The face of the target that this binder covers is mostly helical and strongly acidic. Glutamates and aspartates dominate it, with a few basic side chains, a small greasy patch and a loop glycine among them. The target is listed as Hydrogenase, and the chain shown may be only one domain of it. The binder is an antibody Fv, with a heavy chain (HC) and a light chain (LC), each numbered straight through from its first residue. Structures and outcomes alike are computed, not measured: binding effects are predicted by scoring interfaces that a model has built. Whether any of these designs really binds is unknown.

Target sequence: MAEYVKKIGVIAYIRKEAKEAQSAFEELGGESGIIAEAYEDLASELEDFPAAEVAPVRHGRWEEADWVEPDYSGFELIRTPKAAWRCSRCCNCFKKELLWKDNYCPNCGARMDGAE

Starting design, HC then LC: VH: EVQLQESGPSLVKPSQTLSLTCSVTGDSVATKEWSWIRKFPGNKLEYMGYIDYDADTFYHPSLKSRISITRDTSKNQHYLQLSSVTTEDTATYYCANLHRPYWGEGTLVTVSA VL: DIVLTQSPATLSVTPGDSVSLSCRASQSILPGLHWYQQKSHESPRLLIKYASTLLSGIPSRFSGSGSGTDFTLSINSVETEDFGMYFCQQRFSKLKTFGGGTKLEIK

Predicted complex (target, then binder):
């Protein structure tokens, strides 16, 4: 299973460690800035490192709704009470017989666990 | 794509202040270290100084009394000011990030009476 | 202050020649030396960092060596696009001093 980190956070960590290491070196009498230079170069290389295409997890819940569809004539709407699940995030509706309260919304991809 | 563009007057009179702007697109001025370098007639390069991501500065000791490097993160720009210029300050001025690296195209500033 | 002395000041060669450019530091700078190329009307281009590390996109005919005080940029089989100025820069101190340059020109 792949693990992911926020690149901005890793870069900030590298820069913090660089300042601490450079300061420790200077406290021992070091006169060079090369530690900070090397770490900043590393941070710059990481910025160029390809990022994975990921999205933040979005959360939603299934809400009971009526299913609405046109009749065969196309001039009237047929409303079937409580025949659909609606995603709380994107508002898309799905017929209950075609959706088993999936863990993710088929339309927007939200995780249907009610968390937020 | 990161682009750096120097701008400012191309002619400055002696004793005046040389002021240049570096406009950055494609990267954040607030999160990087930005340097100024100049090239004299005769192809000699001089490192002038930097401003870092904490807004701390470093200046060439021979310029320290006359130089200021600042930034405006809301405009995504950083600036060079060099006061009390003489004809010896005639040069092509570059802004750069030396760690990526990125360099601006350079702007020639002539100091002449 | 760290002084970088580049030699020769000018190097005249024919395409296909192999050349070496020298940069000597007034004190040890460890491997904290970078090499730049600057052609007419262009900004400096970083070729080599930390004495020997070739940047991505730089032709493999460029190489760097040295540590301490003596550093060399080598170009194996110079091409016509290689003519221009070459500068070393030290990154050992915050004052990122440049050398005086070597002009590589066509004979």
């Amino acid at each position: 299973m792949a693990e992911y980190v926020k690149k901005i956070g890793v870069i900030a960590y590298i820069r913090k460690e660089a300042k601490e290491a450079q300061s420790a070196f200077e406290e021992l009498g070091g006169e060079s800035g090369i530690i900070a230079e090397a770490y900043e170069d590393l941070a710059s290389e990481l910025e160029d490192f390809p990022a994975a295409e990921v999205a933040p997890v979005r959360h939603g819940r299934w809400e009971e709704a009526d299913w609405v569809e046109p009749d065969y004539s196309g001039f009237e709407l047929i409303r079937t009470p409580k025949a659909a699940w609606r995603c709380s995030r994107c508002c898309n509706c799905f017929k209950k017989e075609l959706l088993w309260k999936d863990n993710y919304c088929p339309n927007c991809g939200a995780r249907m666990d009610g968390a937020e | 794509e990161v682009q750096l563009q120097e701008s400012g007057p191309s002619l400055v009179k002696p004793s005046q202040t040389l002021s240049l702007t570096c406009s950055v697109t494609g990267d954040s001025v607030a999160t990087k270290e930005w340097s100024w370098i100049r090239k004299f007639p005769g192809n000699k390069l001089e490192y002038m100084g930097y401003i870092d991501y904490d807004a701390d500065t470093f200046y060439h000791p021979s310029l320290k009394s006359r130089i200021s490097i600042t930034r405006d993160t809301s405009k995504n720009q950083h600036y060079l000011q060099l006061s009390s210029v003489t004809t010896e300050d005639t040069a092509t001025y570059y802004c750069a990030n030396l760690h990526r690296p990125y360099w601006g195209e350079g702007t020639l500033v002539t100091v002449s009476a | 202050d760290i002084v970088l002395t580049q030699s020769p000041a000018t190097l005249s060669v024919t395409p296909g020649d192999s050349v070496s450019l020298s940069c000597r530091a007034s004190q040890s700078i460890l491997p904290g030396l970078h090499w730049y190329q600057q052609k007419s009307h262009e900004s400096p281009r970083l070729l080599i960092k930390y004495a020997s590390t070739l940047l991505s996109g730089i032709p493999s005919r460029f190489s760097g060596s040295g540590s301490g005080t003596d550093f060399t940029l080598s170009i194996n089989s110079v091409e016509t696009e290689d003519f221009g100025m070459y500068f070393c820069q030290q990154r050992f101190s915050k004052l990122k001093t440049f050398g005086g340059g070597t002009k590589l020109e066509i004979k």

For the starting design, the model offers no placement on the target that can be trusted. Each round makes one swap on the best design so far.

### Round 1: HC R100H

What happens when R100, in the third heavy-chain loop (CDR-H3), becomes histidine?

Computed binding stays level, so arginine is kept. The swap trades a long, positively charged side chain for a shorter ring that is mostly neutral at physiological pH. On an acidic surface that could matter, but neither version gives a reliable placement, so there are no contacts to explain the result.

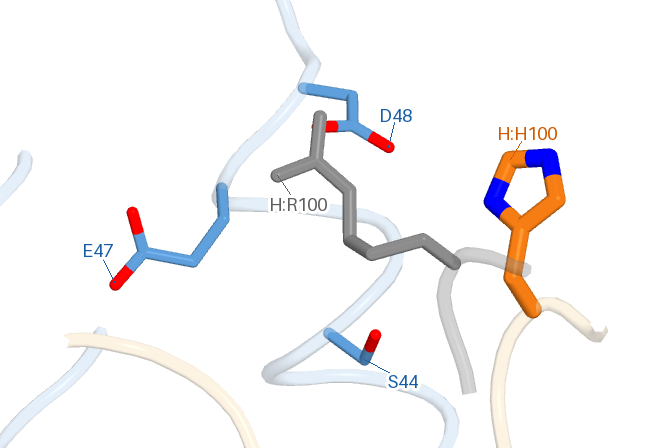
Close-up of HC R100H, with the old side chain in gray, the new one in orange and target residues S44, E47 and D48 in blue. Here and below, any dashes link polar atoms that lie close in one sampled model; the text counts only contacts that most of the models share.

### Round 2: HC R100W

Does a large aromatic side chain do more at the same CDR-H3 position?

Predicted affinity is no different, and R100 stays. Tryptophan gives up the positive charge for a broad, flat, greasy surface. The model still can't settle where the binder sits, so it can't be said whether that ring finds anything to rest against.

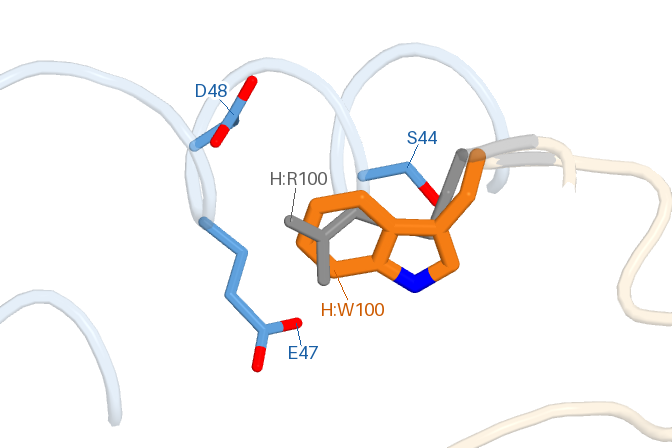
Close-up of HC R100W, with target residues S44, E47 and D48 drawn.

### Round 3: LC Y50F

Y50 lies in the second light-chain loop (CDR-L2). Does its hydroxyl matter?

Not detectably: computed binding holds steady, and the best design so far is unchanged. Phenylalanine keeps the aromatic ring and loses only the hydroxyl, and with it the side chain's ability to hydrogen-bond. With no dependable pose before or after, this says little about what the hydroxyl is worth.

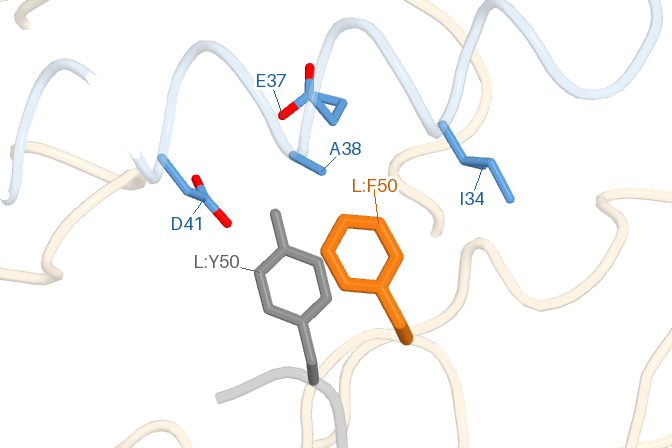
Close-up of LC Y50F, with target residues I34, E37, A38 and D41 drawn.

### Round 4: HC D52F

D52 sits in the second heavy-chain loop (CDR-H2). Is it better to replace its negative charge with an aromatic ring?

The prediction shows no real change, and D52 remains. An aspartate facing an acidic surface risks repulsion, so removing it looks reasonable on paper. Here, though, no trusted contacts exist for either residue, and the idea is left untested.

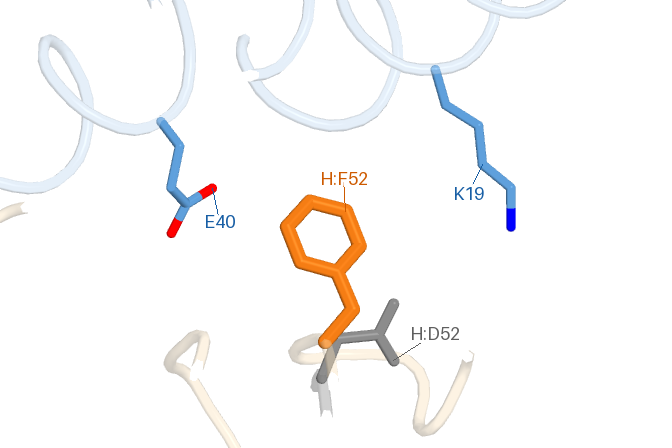
Close-up of HC D52F, with target residues K19 and E40 drawn.

### Round 5: HC Y53E

What if the neighboring CDR-H2 residue, Y53, goes the other way and becomes a glutamate?

Predicted affinity is about the same, so the tyrosine is kept. The swap removes a ring and adds a negative charge, which should suit basic target residues and sit badly beside acidic ones. Which of these Y53 would meet is unclear, because the modelled placement is uncertain both times.

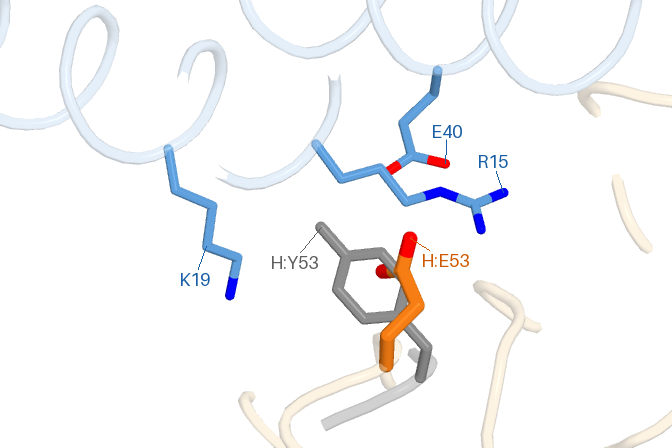
Close-up of HC Y53E, with target residues R15, K19 and E40 drawn.

### Round 6: LC K49E

K49 is a framework residue, just ahead of CDR-L2. Does reversing its charge disturb binding?

Computed binding does not move, and K49 stays. Going from positive to negative is a drastic change against an acidic target, yet the model places neither version with confidence. The flat result can't be read as proof that charge is irrelevant here.

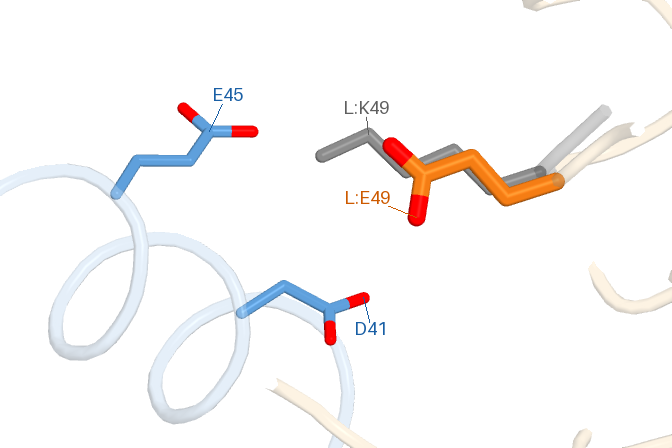
Close-up of LC K49E, with target residues D41 and E45 drawn.

### Round 7: HC D52E

Back at D52 in CDR-H2, does a longer side chain with the same charge help?

It makes no difference to the prediction, and aspartate is retained. Glutamate reaches slightly farther with the same negative charge. As with phenylalanine at this position, no reliable contacts are available to show what either acid touches.

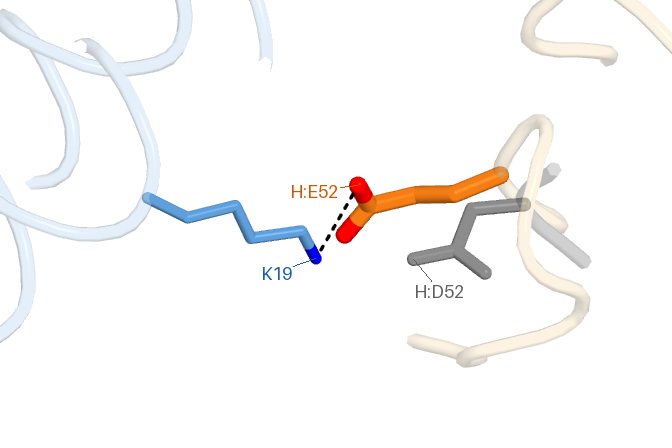
Close-up of HC D52E, with target residue K19 drawn.

### Round 8: HC R100G

Can R100 in CDR-H3 be stripped back to no side chain at all?

Again computed binding is essentially unchanged, and the arginine is carried on. Glycine removes charge and bulk together and makes the loop more flexible. Histidine, tryptophan and glycine have now all scored level with arginine here, but always without a settled pose, so the side chain's role stays open.

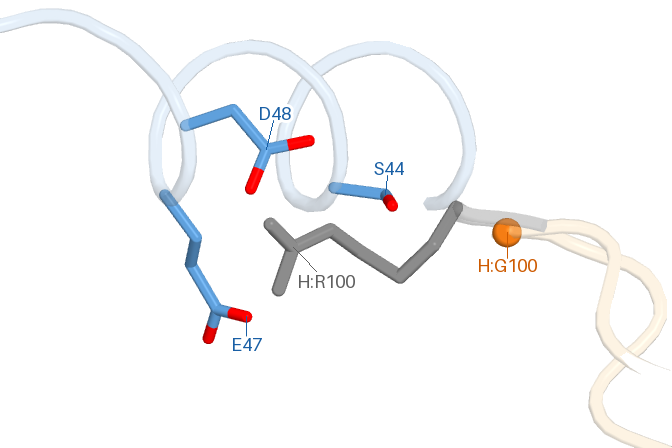
Close-up of HC R100G, with target residues S44, E47 and D48 drawn.

### Round 9: HC D54L

D54 is another acid in CDR-H2. Would a greasy leucine serve better?

Predicted affinity is neither higher nor lower in any meaningful way, so D54 stays. Leucine drops the charge and can only make nonpolar contacts, whereas aspartate could pair with a basic residue. The uncertain placement hides whether either happens.

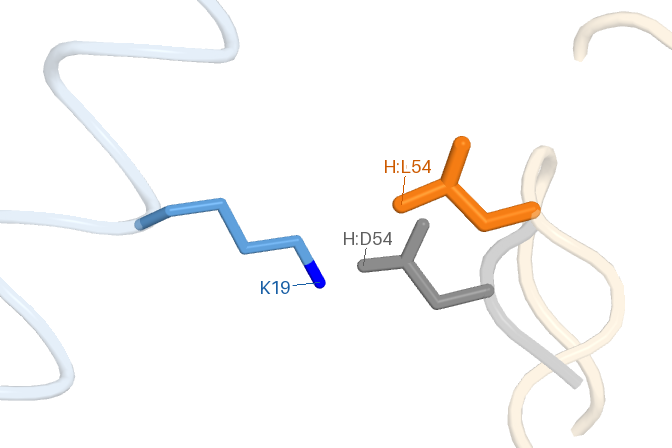
Close-up of HC D54L, with target residue K19 drawn.

### Round 10: HC E33R

E33 lies in the first heavy-chain loop (CDR-H1). What does turning this acid into a base do?

Computed binding goes up by a large margin, and R33 becomes part of the best design so far. The model also now places the binder well enough to read contacts: R33 lies against the target's E40 and forms a salt bridge with it. What E33 did before is unknown, since its pose was not reliable. A likely reason for the gain is that a positive charge suits this acidic surface, where a glutamate would tend to be repelled.

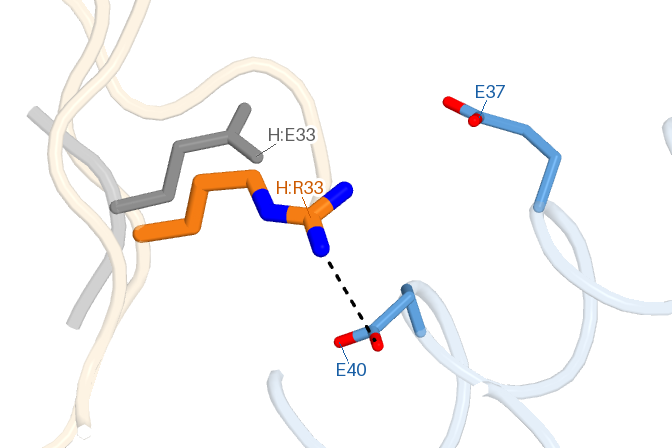
Close-up of HC E33R, with target residues E37 and E40 drawn.

### Round 11: HC T31Y

T31 is also in CDR-H1, two residues before R33. Does a big aromatic side chain improve on it?

The swap leaves predicted affinity where it was, and T31 is kept. The threonine's backbone hydrogen-bonds to the target's R15, while its side chain rests against E47. Tyrosine keeps both contacts, and elsewhere LC Y50 comes up against the target's E37. The level result probably reflects how little changes at position 31 itself.

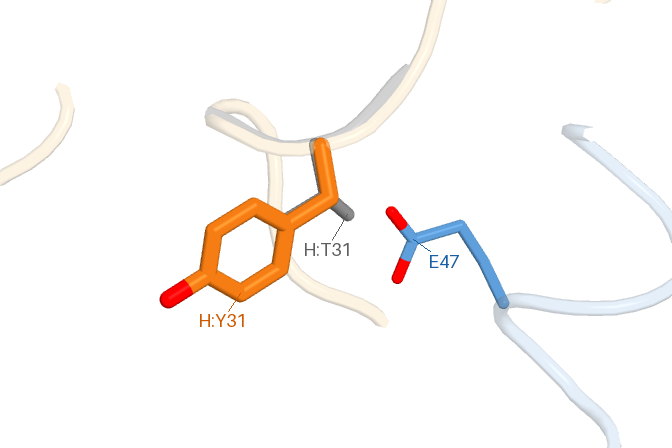
Close-up of HC T31Y, with target residue E47 drawn.

### Round 12: HC K32H

Between those two residues sits K32. Is it wise to trade its full positive charge for histidine?

Computed binding goes up clearly, and H32 joins the best design so far. The lysine touches the target's S44 and makes a salt bridge with D48. Histidine exchanges that salt bridge for a hydrogen bond to D48, still touches S44 and adds contact with E47. Charge pairing alone would favor lysine, so the broader contact of the ring may be what tips the balance.

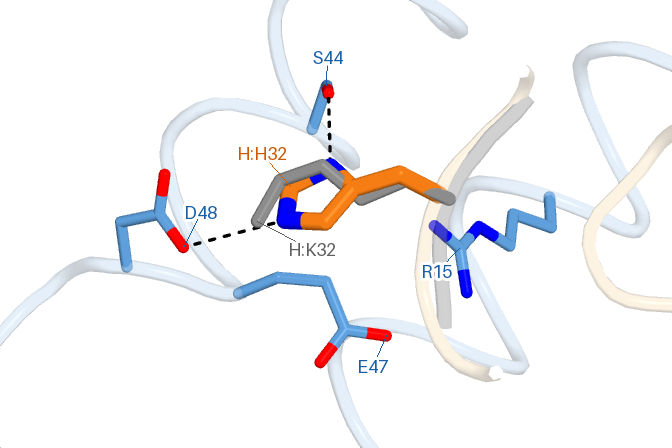
Close-up of HC K32H, with target residues R15, S44, E47 and D48 drawn.

### Round 13: LC S93G

S93 is in the third light-chain loop (CDR-L3), against the target's F25. What if its side chain is removed?

Predicted affinity holds level, so serine stays. The contact with F25 goes, and G93 instead forms a backbone-to-backbone hydrogen bond with the target's G33. Farther away, HC R33 gains a salt bridge with E37, LC R91 gains one with D41 but no longer lies against E37, and HC D52 is no longer crowded by the like charge of E40. On paper these shifts look mostly favorable, so the contacts don't explain the flat outcome.

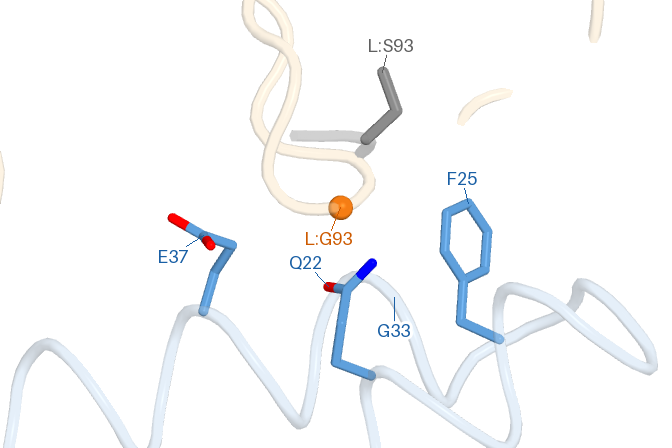
Close-up of LC S93G, with target residues Q22, F25, G33 and E37 drawn.

### Round 14: LC P31Y

P31, in the first light-chain loop (CDR-L1), leans on the target's I34. Can tyrosine do more from the same place?

It can, by this prediction: computed binding is plainly higher, and Y31 is carried forward. The contact with I34 survives, and the tyrosine also lies against E31 and hydrogen-bonds to it. Proline's side chain is small and can't hydrogen-bond. The likely advantage of tyrosine is that it serves a greasy neighbor and a polar one together.

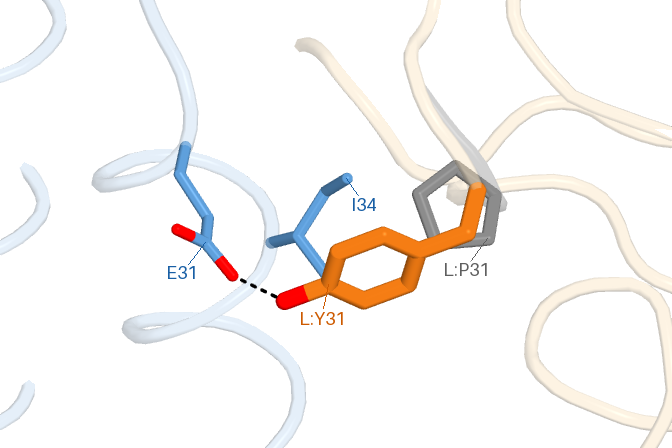
Close-up of LC P31Y, with target residues E31 and I34 drawn.

### Round 15: HC R100Y

R100 in CDR-H3 now has a readable position, touching the target's S44, E45 and D48 and forming a salt bridge with D48. Does tyrosine match it?

No, predicted affinity is clearly lower, and R100 stays. Tyrosine keeps only the contact with D48, without the salt bridge. HC H32 and HC N97 each gain a hydrogen bond to S44, and LC R91 gains a salt bridge with D41, but these don't make up the difference. Losing a positive charge among acids is the probable cause. The earlier swaps here scored level, but without a trusted pose, so they neither support nor contradict this.

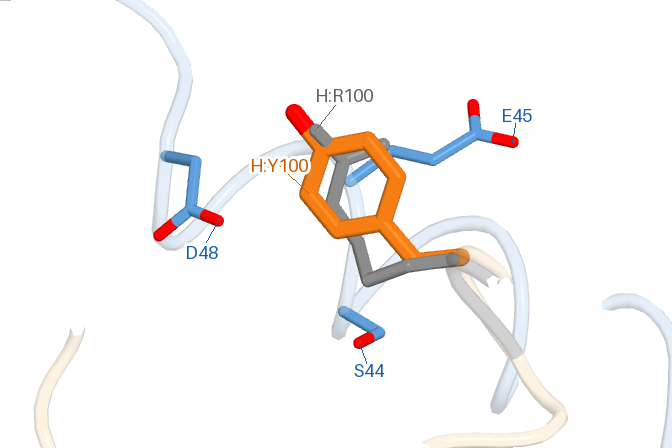
Close-up of HC R100Y, with target residues S44, E45 and D48 drawn.

### Round 16: LC S93T

Does one extra methyl group on S93, in CDR-L3, improve its hold on F25?

Computed binding is unaltered, and serine remains. Both residues rest against the target's F25, and no other contact changes. Threonine is only slightly larger and keeps the hydroxyl, so a similar score is unsurprising.

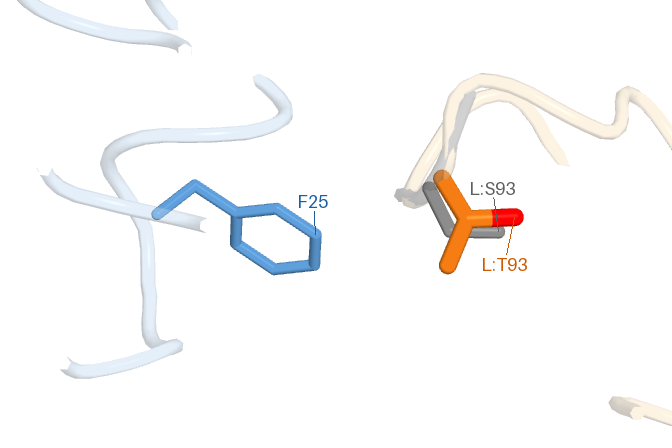
Close-up of LC S93T, with target residue F25 drawn.

### Round 17: HC T31E

T31 in CDR-H1 faces acidic company. How badly does a glutamate fare there?

Not badly at all: predicted affinity is about the same, though T31 is kept. The backbone hydrogen bond to the target's R15 and the contact with E47 both persist. The new negative charge, however, sits close to E47 and D48. Repulsion would be expected to cost something, and the contacts don't show why it doesn't.

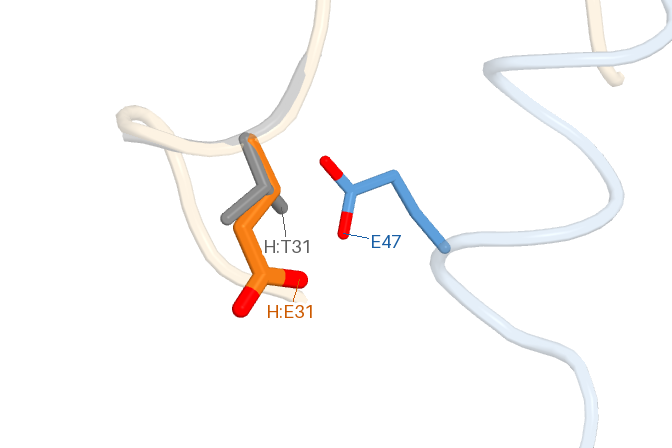
Close-up of HC T31E, with target residue E47 drawn.

### Round 18: HC H32T

Could a small polar side chain replace H32 in CDR-H1?

Computed binding goes down clearly, so histidine stays. H32 touches the target's S44 and E47 and hydrogen-bonds to D48; T32 keeps just a hydrogen bond to E47. HC T31 also loses its contact with E47. HC Y53 now touches K19 and HC N97 hydrogen-bonds to S44, but the prediction still falls. The smaller side chain probably can't cover as much of this surface.

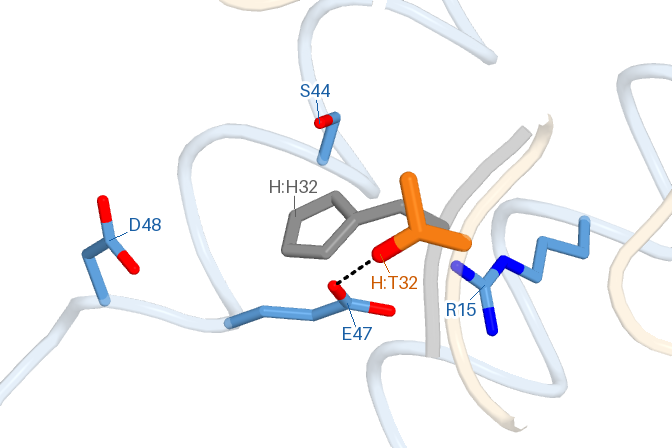
Close-up of HC H32T, with target residues R15, S44, E47 and D48 drawn.

### Where the design ends up

Which design is best overall? It is the starting Fv with three swaps, HC E33R, HC K32H and LC P31Y. Its predicted affinity is far higher than the start's, and its modelled interface earns moderate confidence.

Final design, HC then LC: VH: EVQLQESGPSLVKPSQTLSLTCSVTGDSVATHRWSWIRKFPGNKLEYMGYIDYDADTFYHPSLKSRISITRDTSKNQHYLQLSSVTTEDTATYYCANLHRPYWGEGTLVTVSA VL: DIVLTQSPATLSVTPGDSVSLSCRASQSILYGLHWYQQKSHESPRLLIKYASTLLSGIPSRFSGSGSGTDFTLSINSVETEDFGMYFCQQRFSKLKTFGGGTKLEIK

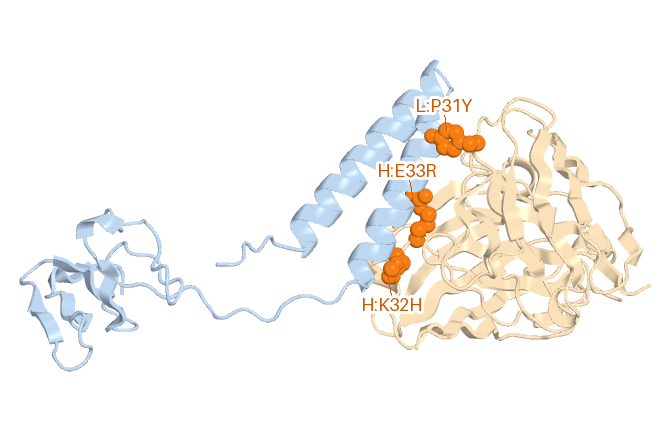
The whole final complex, with the target in pale blue, the binder in pale orange and the side chains that differ from the start as orange spheres.

### What this target wants from a binder

Which positions carry the interface? In the heavy chain, the predictions point to 32, 33 and 100, all facing acidic target residues. R33 pairs with E40, and its arrival brings the largest gain. R100 pairs with D48, and tyrosine is predicted to be weaker there. In the light chain, Y31 reaches both E31 and I34.

What kind of side chain does each need? The predictions favor a positive charge at HC 33 and HC 100. At HC 32 they favor histidine over both lysine and threonine, so a polar ring seems to suit that spot better than charge alone or a small side chain. At LC 31 they favor an aromatic ring with a hydroxyl over proline.

Where is there freedom? HC 31 accepts threonine, tyrosine or glutamate, and LC 93 accepts serine, glycine or threonine, with little predicted effect. Other modelled contacts look sensible but are never tested in a settled pose: LC K94 with E26, LC R91 and LC K96 with E37, HC D54 with K19, and LC F92 against F25, G30 and I34. The early swaps at HC 52, 53 and 54 and LC 49 and 50 leave those positions undecided.

What is best avoided? The predictions advise against giving up the positive charge at HC 100 or shrinking the side chain at HC 32. An acid at HC 33 also looks like a poor choice. That is not a ban on acids everywhere, since glutamate at HC 31 costs nothing in the prediction. Each added charge is best judged by its own neighbors.